# Fitting a nanobody to the strands of a CopC domain

A binder for this site had to cover a chemically mixed surface, where nonpolar side chains on strands and adjoining loops lay beside polar and charged ones. Burying the first kind is generally favorable, whereas taking water away from the second has a price. The target was a CopC domain-containing protein from Shimia, and the binder was a 114-residue nanobody.

Target sequence: MKFLATILSGALLTAGAAGAQEFNCTFPKQGVNSWIRGQIIVKFDPATQTASVFDSLINQEFGAPIAAKVSTNNDKRLTVRWRLRNVQTRLGFAPSIDYTLSYLKQTGQANANAIAPLVDEPTRSPFSPGQYSAGGSCAPR

Starting nanobody: QVQLVESGGGLVQVGGSLRLSCVVSGSVGLLYSMGWYRQAPGKRREMVADITVFGTATYAGSVKGRFTISRDNAKKTSYLQMNNVKPEDTGVYYCRLESDGDYWGQGTQVTVSS

A model of the two together, with the target as the first chain:
Amino acid sequence: MKFLATILSGALLTAGAAGAQEFNCTFPKQGVNSWIRGQIIVKFDPATQTASVFDSLINQEFGAPIAAKVSTNNDKRLTVRWRLRNVQTRLGFAPSIDYTLSYLKQTGQANANAIAPLVDEPTRSPFSPGQYSAGGSCAPR
Amino acid sequence: QVQLVESGGGLVQVGGSLRLSCVVSGSVGLLYSMGWYRQAPGKRREMVADITVFGTATYAGSVKGRFTISRDNAKKTSYLQMNNVKPEDTGVYYCRLESDGDYWGQGTQVTVSS
């Protein structure tokens, strides 16, 4: 990338600031229509201990980030959770879908899980538990 | 197909103000970060300001306190309010969108005259 990418060092310097942090989380095996999308951006505000999330599905449904619950935040791990309702995708329809994203700060590794127990996926077995997972990584912006 | 269209450039006197706008159109998935870069003749393109969908703004030191970036998510538009402009602010200003890829506008000329 050009020298302008190194000028984004202002974003790198946010790692030392007490202000809000934004993490770019990627899940490379996830397709554009998956229930867990290939890119999920997480904002964490240490001053308020609050989080919000943004991905292409949230953008489709809301046009803006939504609040996420912080279930774990310590020196090793940040875990956030959110729920979407009445979600229509090319895969099917989910009346409710619960997401969990966990990020390991030391390694950058991330796992995302989604539980959609009443999901209607016409091309899937009717006995599917509506459970999805993806492995990936997060990096500070 | 994603398009970024800048507007609002032109001639402005030293100490004056100018507002740039960038509208994103087309099929775009993730409107994460919208920003402004500039390039003066004979110089490298440099970041001026950037704002994420969360509202987090970052500024180059040379413009902090004088320029303000904002965005309207419903209109897919970012704004750069340039106040107290200096000759050093002269250059071509490019809109940037960080999304499922990197997208750039065509640029708009800003010329600061004394």

All structures and binding effects described here were computed, and none was measured at the bench. Numbering is sequential along each chain and follows no antibody scheme.

In the starting model, the nanobody's L30, V53 and F54 lay against the target, while side chains from all three CDRs met the target's E22 or R141. Both chains happened to have a V53 and an F54. In each round, a script mutated the working design, meaning the best so far, and the variant was compared with it.

## Round 1: Y32->W

Y32, in CDR1, hydrogen-bonded to target E22 and R141 and rested against both, as well as target I41. With tryptophan there, predicted binding was improved, and the mutation entered the working design. W32 lost the hydrogen bond to R141 but kept the other contacts and reached target F23 and N24. The broader indole probably gained by covering more surface.

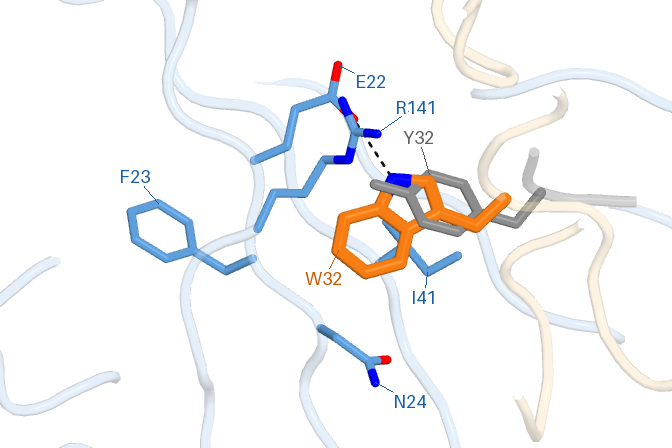
Y32->W beside target E22, F23, N24, I41 and R141, with the old side chain gray, the new one orange and target residues blue. The close-ups each come from a single predicted structure, whose polar contacts are dashed; the text follows the consensus of the predictions, so the two can differ.

## Round 2: L30->F

The CDR1 leucine sat against target Q39, I41, F54, D55 and S56. Phenylalanine came out far behind in the prediction, so leucine stayed. The variant could not be placed reliably on the target. Perhaps the rigid ring was hard to accommodate in the nanobody as it then stood.

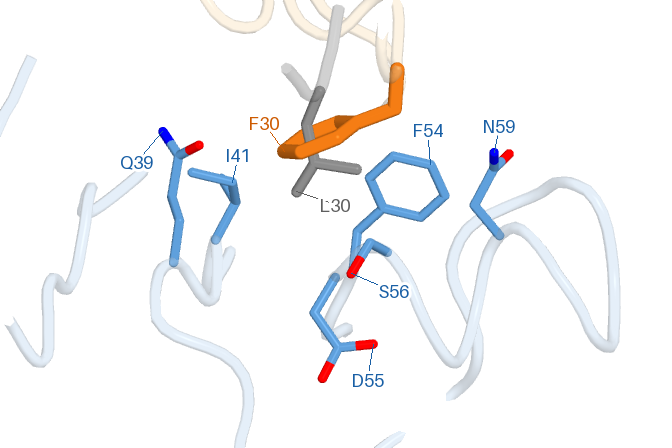
L30->F with target Q39, I41, F54, D55, S56 and N59.

## Round 3: T52->S

In CDR2, T52 made a hydrogen bond to target E22 and nestled against it and target R141. Predicted binding was much weaker with serine, which was dropped. No dependable complex emerged, but since serine retains a hydroxyl, the result suggested that threonine's branched shape mattered for packing or for aiming that group.

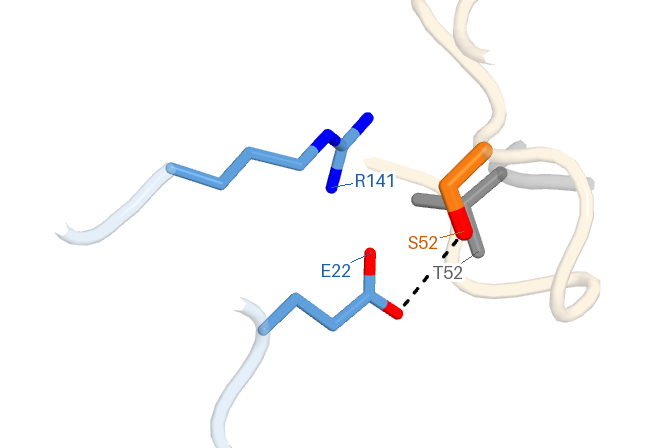
T52->S next to target E22 and R141.

## Round 4: G55->L

G55, also in CDR2, had no persistent contact with the target. Leucine left predicted binding essentially unchanged and was not adopted. It found no lasting partner either, so its extra nonpolar surface presumably went unused.

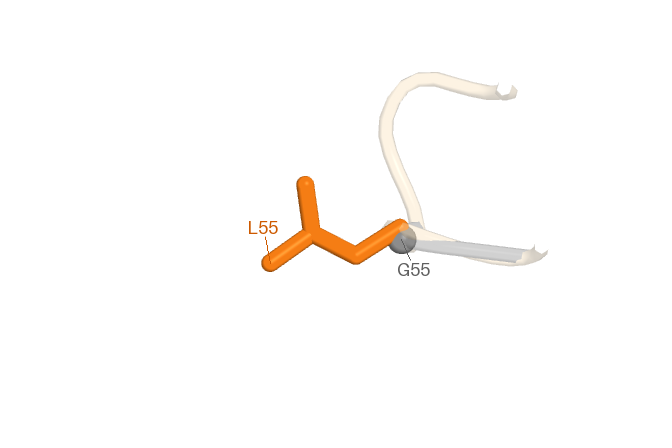
G55->L, with no target residue near enough to be drawn.

## Round 5: D100->N

This mutation neutralized a CDR3 aspartate that did not consistently reach the target. The variant came out about level in the prediction, and D100 remained. The asparagine only grazed target Q39, suggesting that the charge at this peripheral position mattered little.

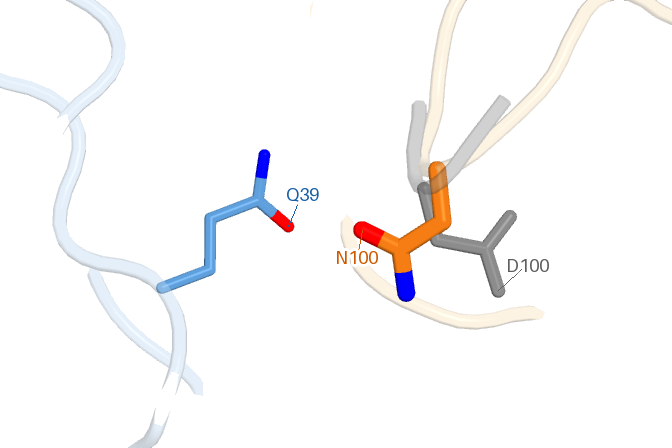
D100->N near target Q39.

## Round 6: F54->Y

The nanobody's F54, in CDR2, was surrounded by target E22, I41, V42, K43, S52, V53 and P65. Adding a hydroxyl was expected to hurt badly, and phenylalanine was retained. The model gave no trustworthy arrangement for the variant. A close-fitting site may have had no room for the oxygen, or no way to satisfy it.

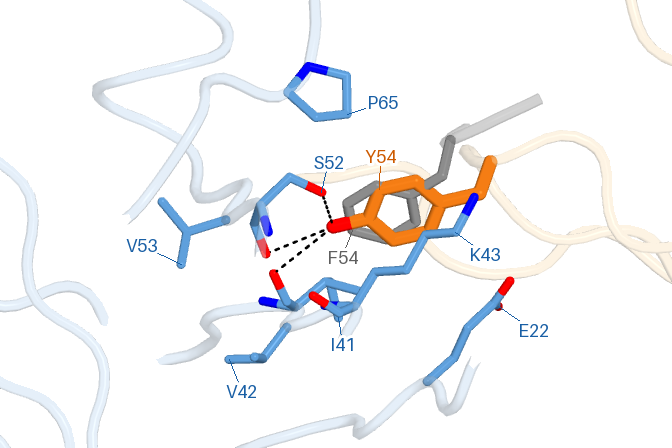
F54->Y among target E22, I41, V42, K43, S52, V53 and P65.

## Round 7: S33->F

S33 of CDR1 formed a hydrogen bond with target R141. Phenylalanine sharply reduced predicted binding and was discarded. Its contacts were uncertain, but it could not have made the serine's side-chain bond, and its bulk probably crowded the arginine.

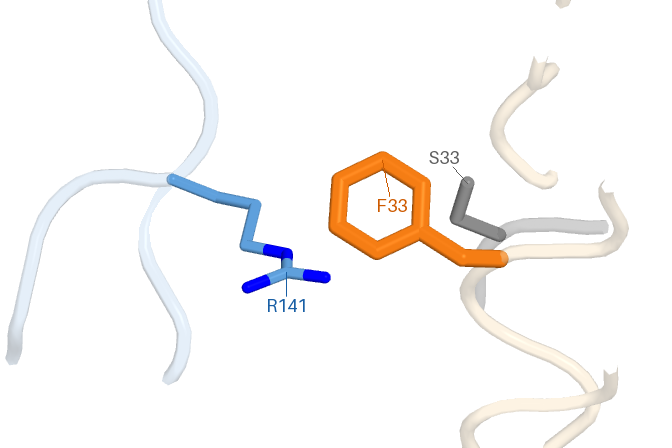
S33->F beside target R141.

## Round 8: F54->T and S99->N

These mutations replaced the CDR2 ring that lay among target I41, K43, P65 and their neighbors, along with a CDR3 serine that brushed target Q39. The pair fell far behind in the prediction, and neither was kept. The binding geometry was unresolved. Loss of the ring seemed the likelier cause, although neither mutation was tested alone.

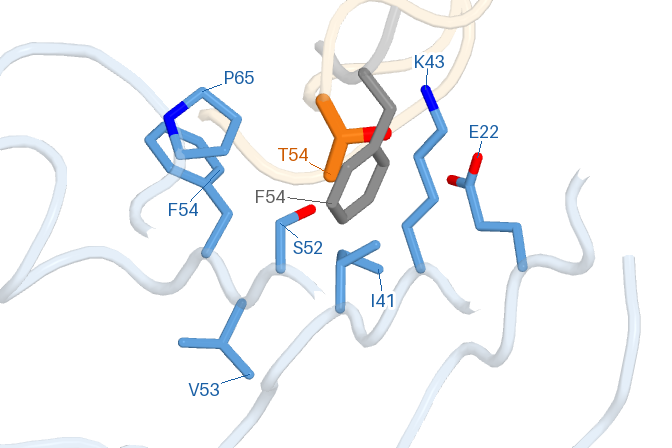
F54->T with target E22, I41, K43, S52, V53, F54 and P65.

## Round 9: W32->T

The CDR1 tryptophan spanned target E22, F23, N24, I41 and R141, with a hydrogen bond to E22. Threonine made predicted binding far weaker, so W32 stayed. The model could not settle on a complex, plausibly because so short a side chain left the indole's footprint bare.

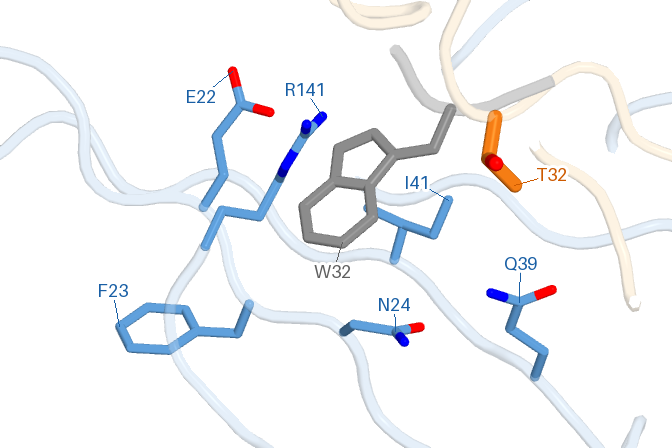
W32->T with target E22, F23, N24, Q39, I41 and R141.

## Round 10: E98->L

E98, in CDR3, formed a salt bridge with target R141. Leucine came out ahead in the prediction and joined W32 in the working design. It had no steady contact with the target, so the contacts did not explain the gain. One possibility was that, with the nanobody's D50 already paired to R141, a second carboxylate cost more in desolvation and repulsion than it returned.

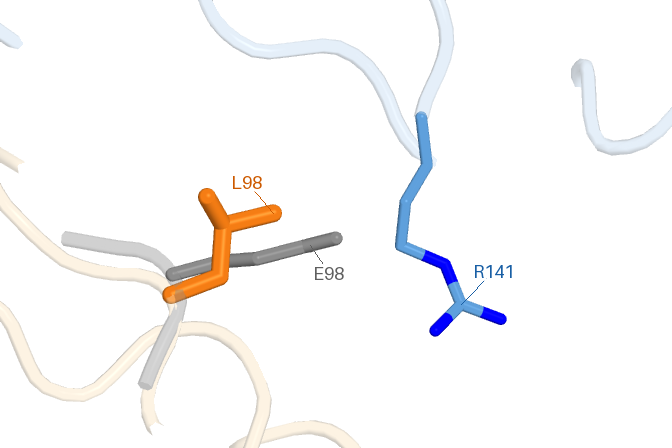
E98->L near target R141.

## Round 11: W32->H

Histidine put a smaller aromatic ring where the nanobody's indole had bonded to target E22 and covered target F23, N24, I41 and R141. Predicted binding was greatly reduced, and the working design stood. There was no reliable structure to inspect. Taken with tyrosine and threonine, the result suggested that this position needed a large ring, and that hydrogen-bonding ability was not enough.

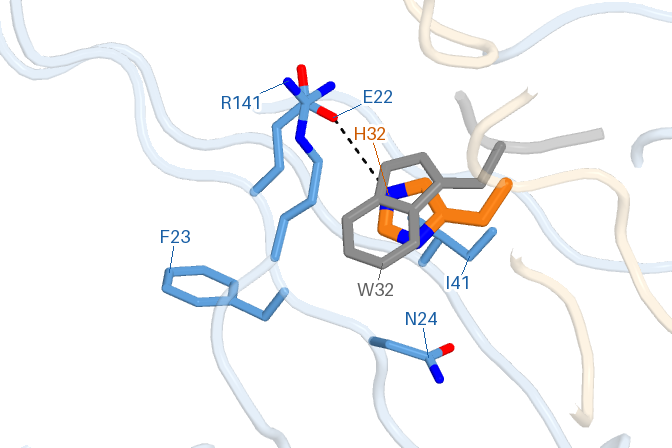
W32->H beside target E22, F23, N24, I41 and R141.

## Round 12: L30->E and F54->Y

In CDR1, L30 touched target Q39, I41, F54, D55 and S56, while the CDR2 phenylalanine occupied the adjoining patch around target I41, K43 and P65. Together the mutations were expected to hurt severely, and both were left behind. The nanobody's placement was uncertain. Tyrosine had already been damaging alone, so the glutamate's share could not be judged, though a carboxylate near target D55 might have been repelled.

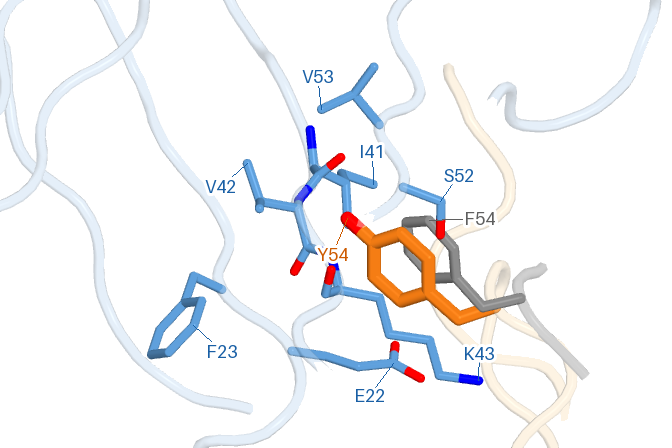
F54->Y, with the variant laid onto the earlier design's pose, among target E22, F23, I41, V42, K43, S52 and V53.

## Round 13: F54->I

Isoleucine offered a branched hydrocarbon in place of the CDR2 ring, which contacted target E22, I41 to K43, S52 to F54, and P65. Predicted binding was much weaker, and the mutation was rejected. No convincing complex was modelled. Alongside the tyrosine and threonine variants, this implied that the site required phenylalanine's flat shape and size as well as its nonpolar character.

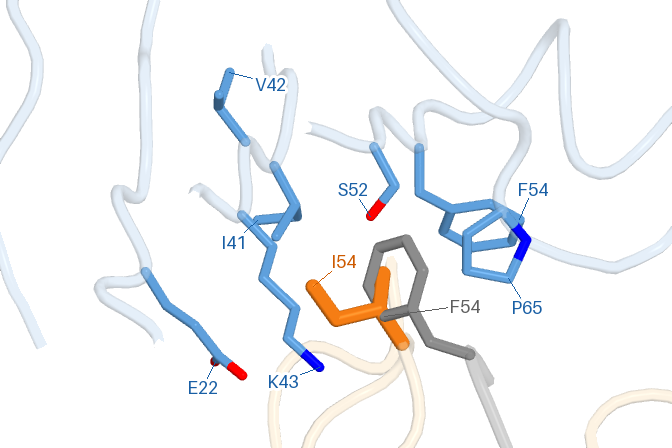
F54->I with target E22, I41, V42, K43, S52, F54 and P65.

## Round 14: D50->Y

D50 of CDR2 supplied the remaining salt bridge to target R141. The tyrosine variant came out far behind in the prediction, leaving aspartate in place. Y50 lay against the arginine, but that contact apparently could not replace charge pairing. With E98 already gone, the mutation had removed the arginine's only acidic partner on the nanobody.

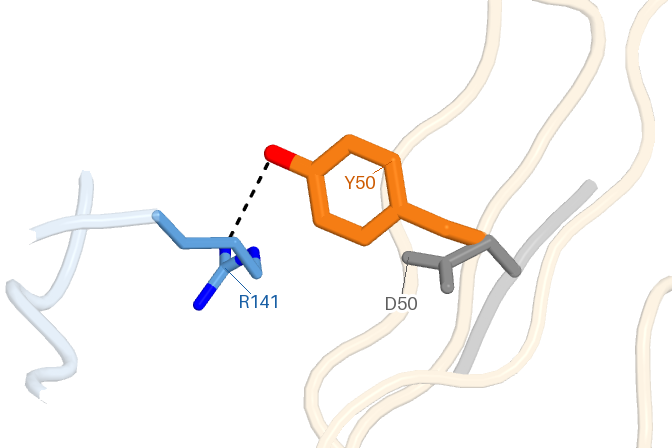
D50->Y beside target R141.

## Round 15: T52->Y

Here a large ring replaced the CDR2 threonine that bonded to target E22 and leaned on target R141. Predicted binding was steeply reduced, so T52 was retained. The new contacts could not be established. Since both serine and tyrosine carry a hydroxyl, the position probably depended on presenting one from a side chain of threonine's size and shape.

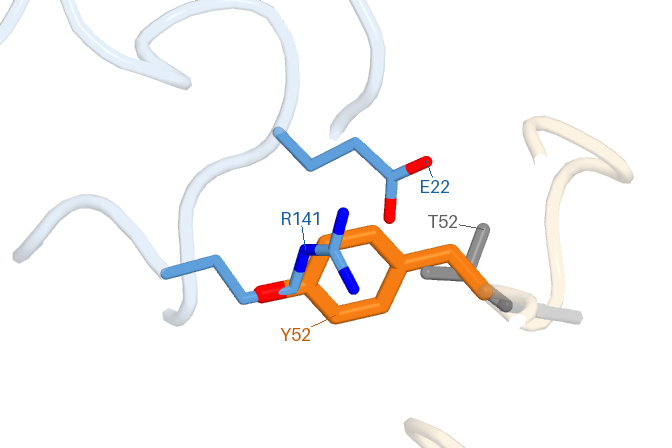
T52->Y near target E22 and R141, with the variant laid onto the earlier design's pose.

## Round 16: G29->I and L30->F

Of these CDR1 neighbors, G29 had no stable target contact in the working design, and L30 lay against target Q39, I41, F54, D55 and S56. Predicted binding was stronger with the pair, and both were carried forward. F30 kept the leucine's partners and added target N59, while I29 lightly touched target Q39, S56 and N59. Elsewhere, the nanobody's W32 stopped packing against target E22, though their hydrogen bond survived, and its F54 lost contact with target V42.

L30->F alone had fared very poorly in round 2, so its effect appeared to depend on context. Isoleucine may have restrained the loop in a shape that suited the ring. However, G29->I was never tried alone and E98->L had arrived in between, so no single mutation could take the credit.

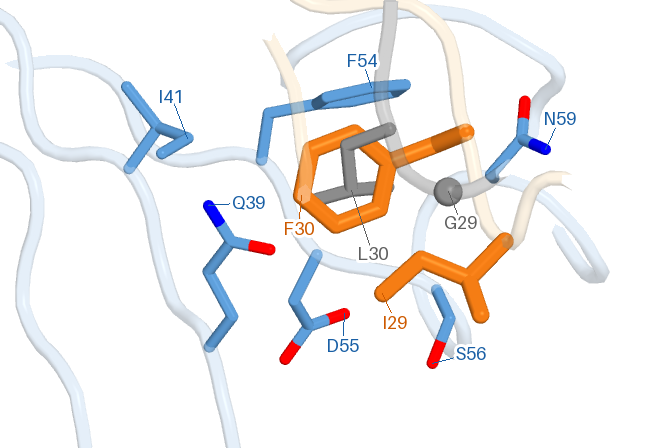
G29->I and L30->F with target Q39, I41, F54, D55, S56 and N59.

## The final design: G29->I, L30->F, Y32->W and E98->L

The round 16 variant was the best overall. Its predicted binding was far stronger than the starting nanobody's, and its interface was modelled with confidence.

Final nanobody: QVQLVESGGGLVQVGGSLRLSCVVSGSVIFLWSMGWYRQAPGKRREMVADITVFGTATYAGSVKGRFTISRDNAKKTSYLQMNNVKPEDTGVYYCRLLSDGDYWGQGTQVTVSS

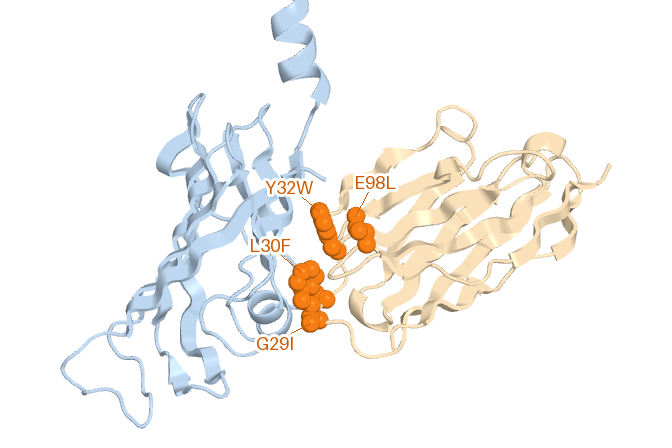
The whole final complex, with the target pale blue, the nanobody pale orange and the side chains that differ from the start as orange spheres.

The predictions favored a binder that gathered aromatic side chains around target I41. Position 32 did best with tryptophan, which combined broad coverage with a hydrogen bond to target E22. Position 54 called for phenylalanine, with the nanobody's V53 alongside on target F54 and P65. Position 30 suited a nonpolar residue, with phenylalanine favored only in the design that also carried I29 and L98.

Around the target's charges, the favored design used compact polar side chains. The nanobody's S33 and D50 held target R141, its T52 and T56 bonded to target E22, and T56 also reached target K43. CDR3 contributed a backbone hydrogen bond from S99 to target Q39, and did better with leucine at 98 than with a second acid for the arginine.

The predictions argued against shrinking the binder's residue 32, substituting its T52 or F54 even conservatively, or putting bulky rings in place of its S33 and D50.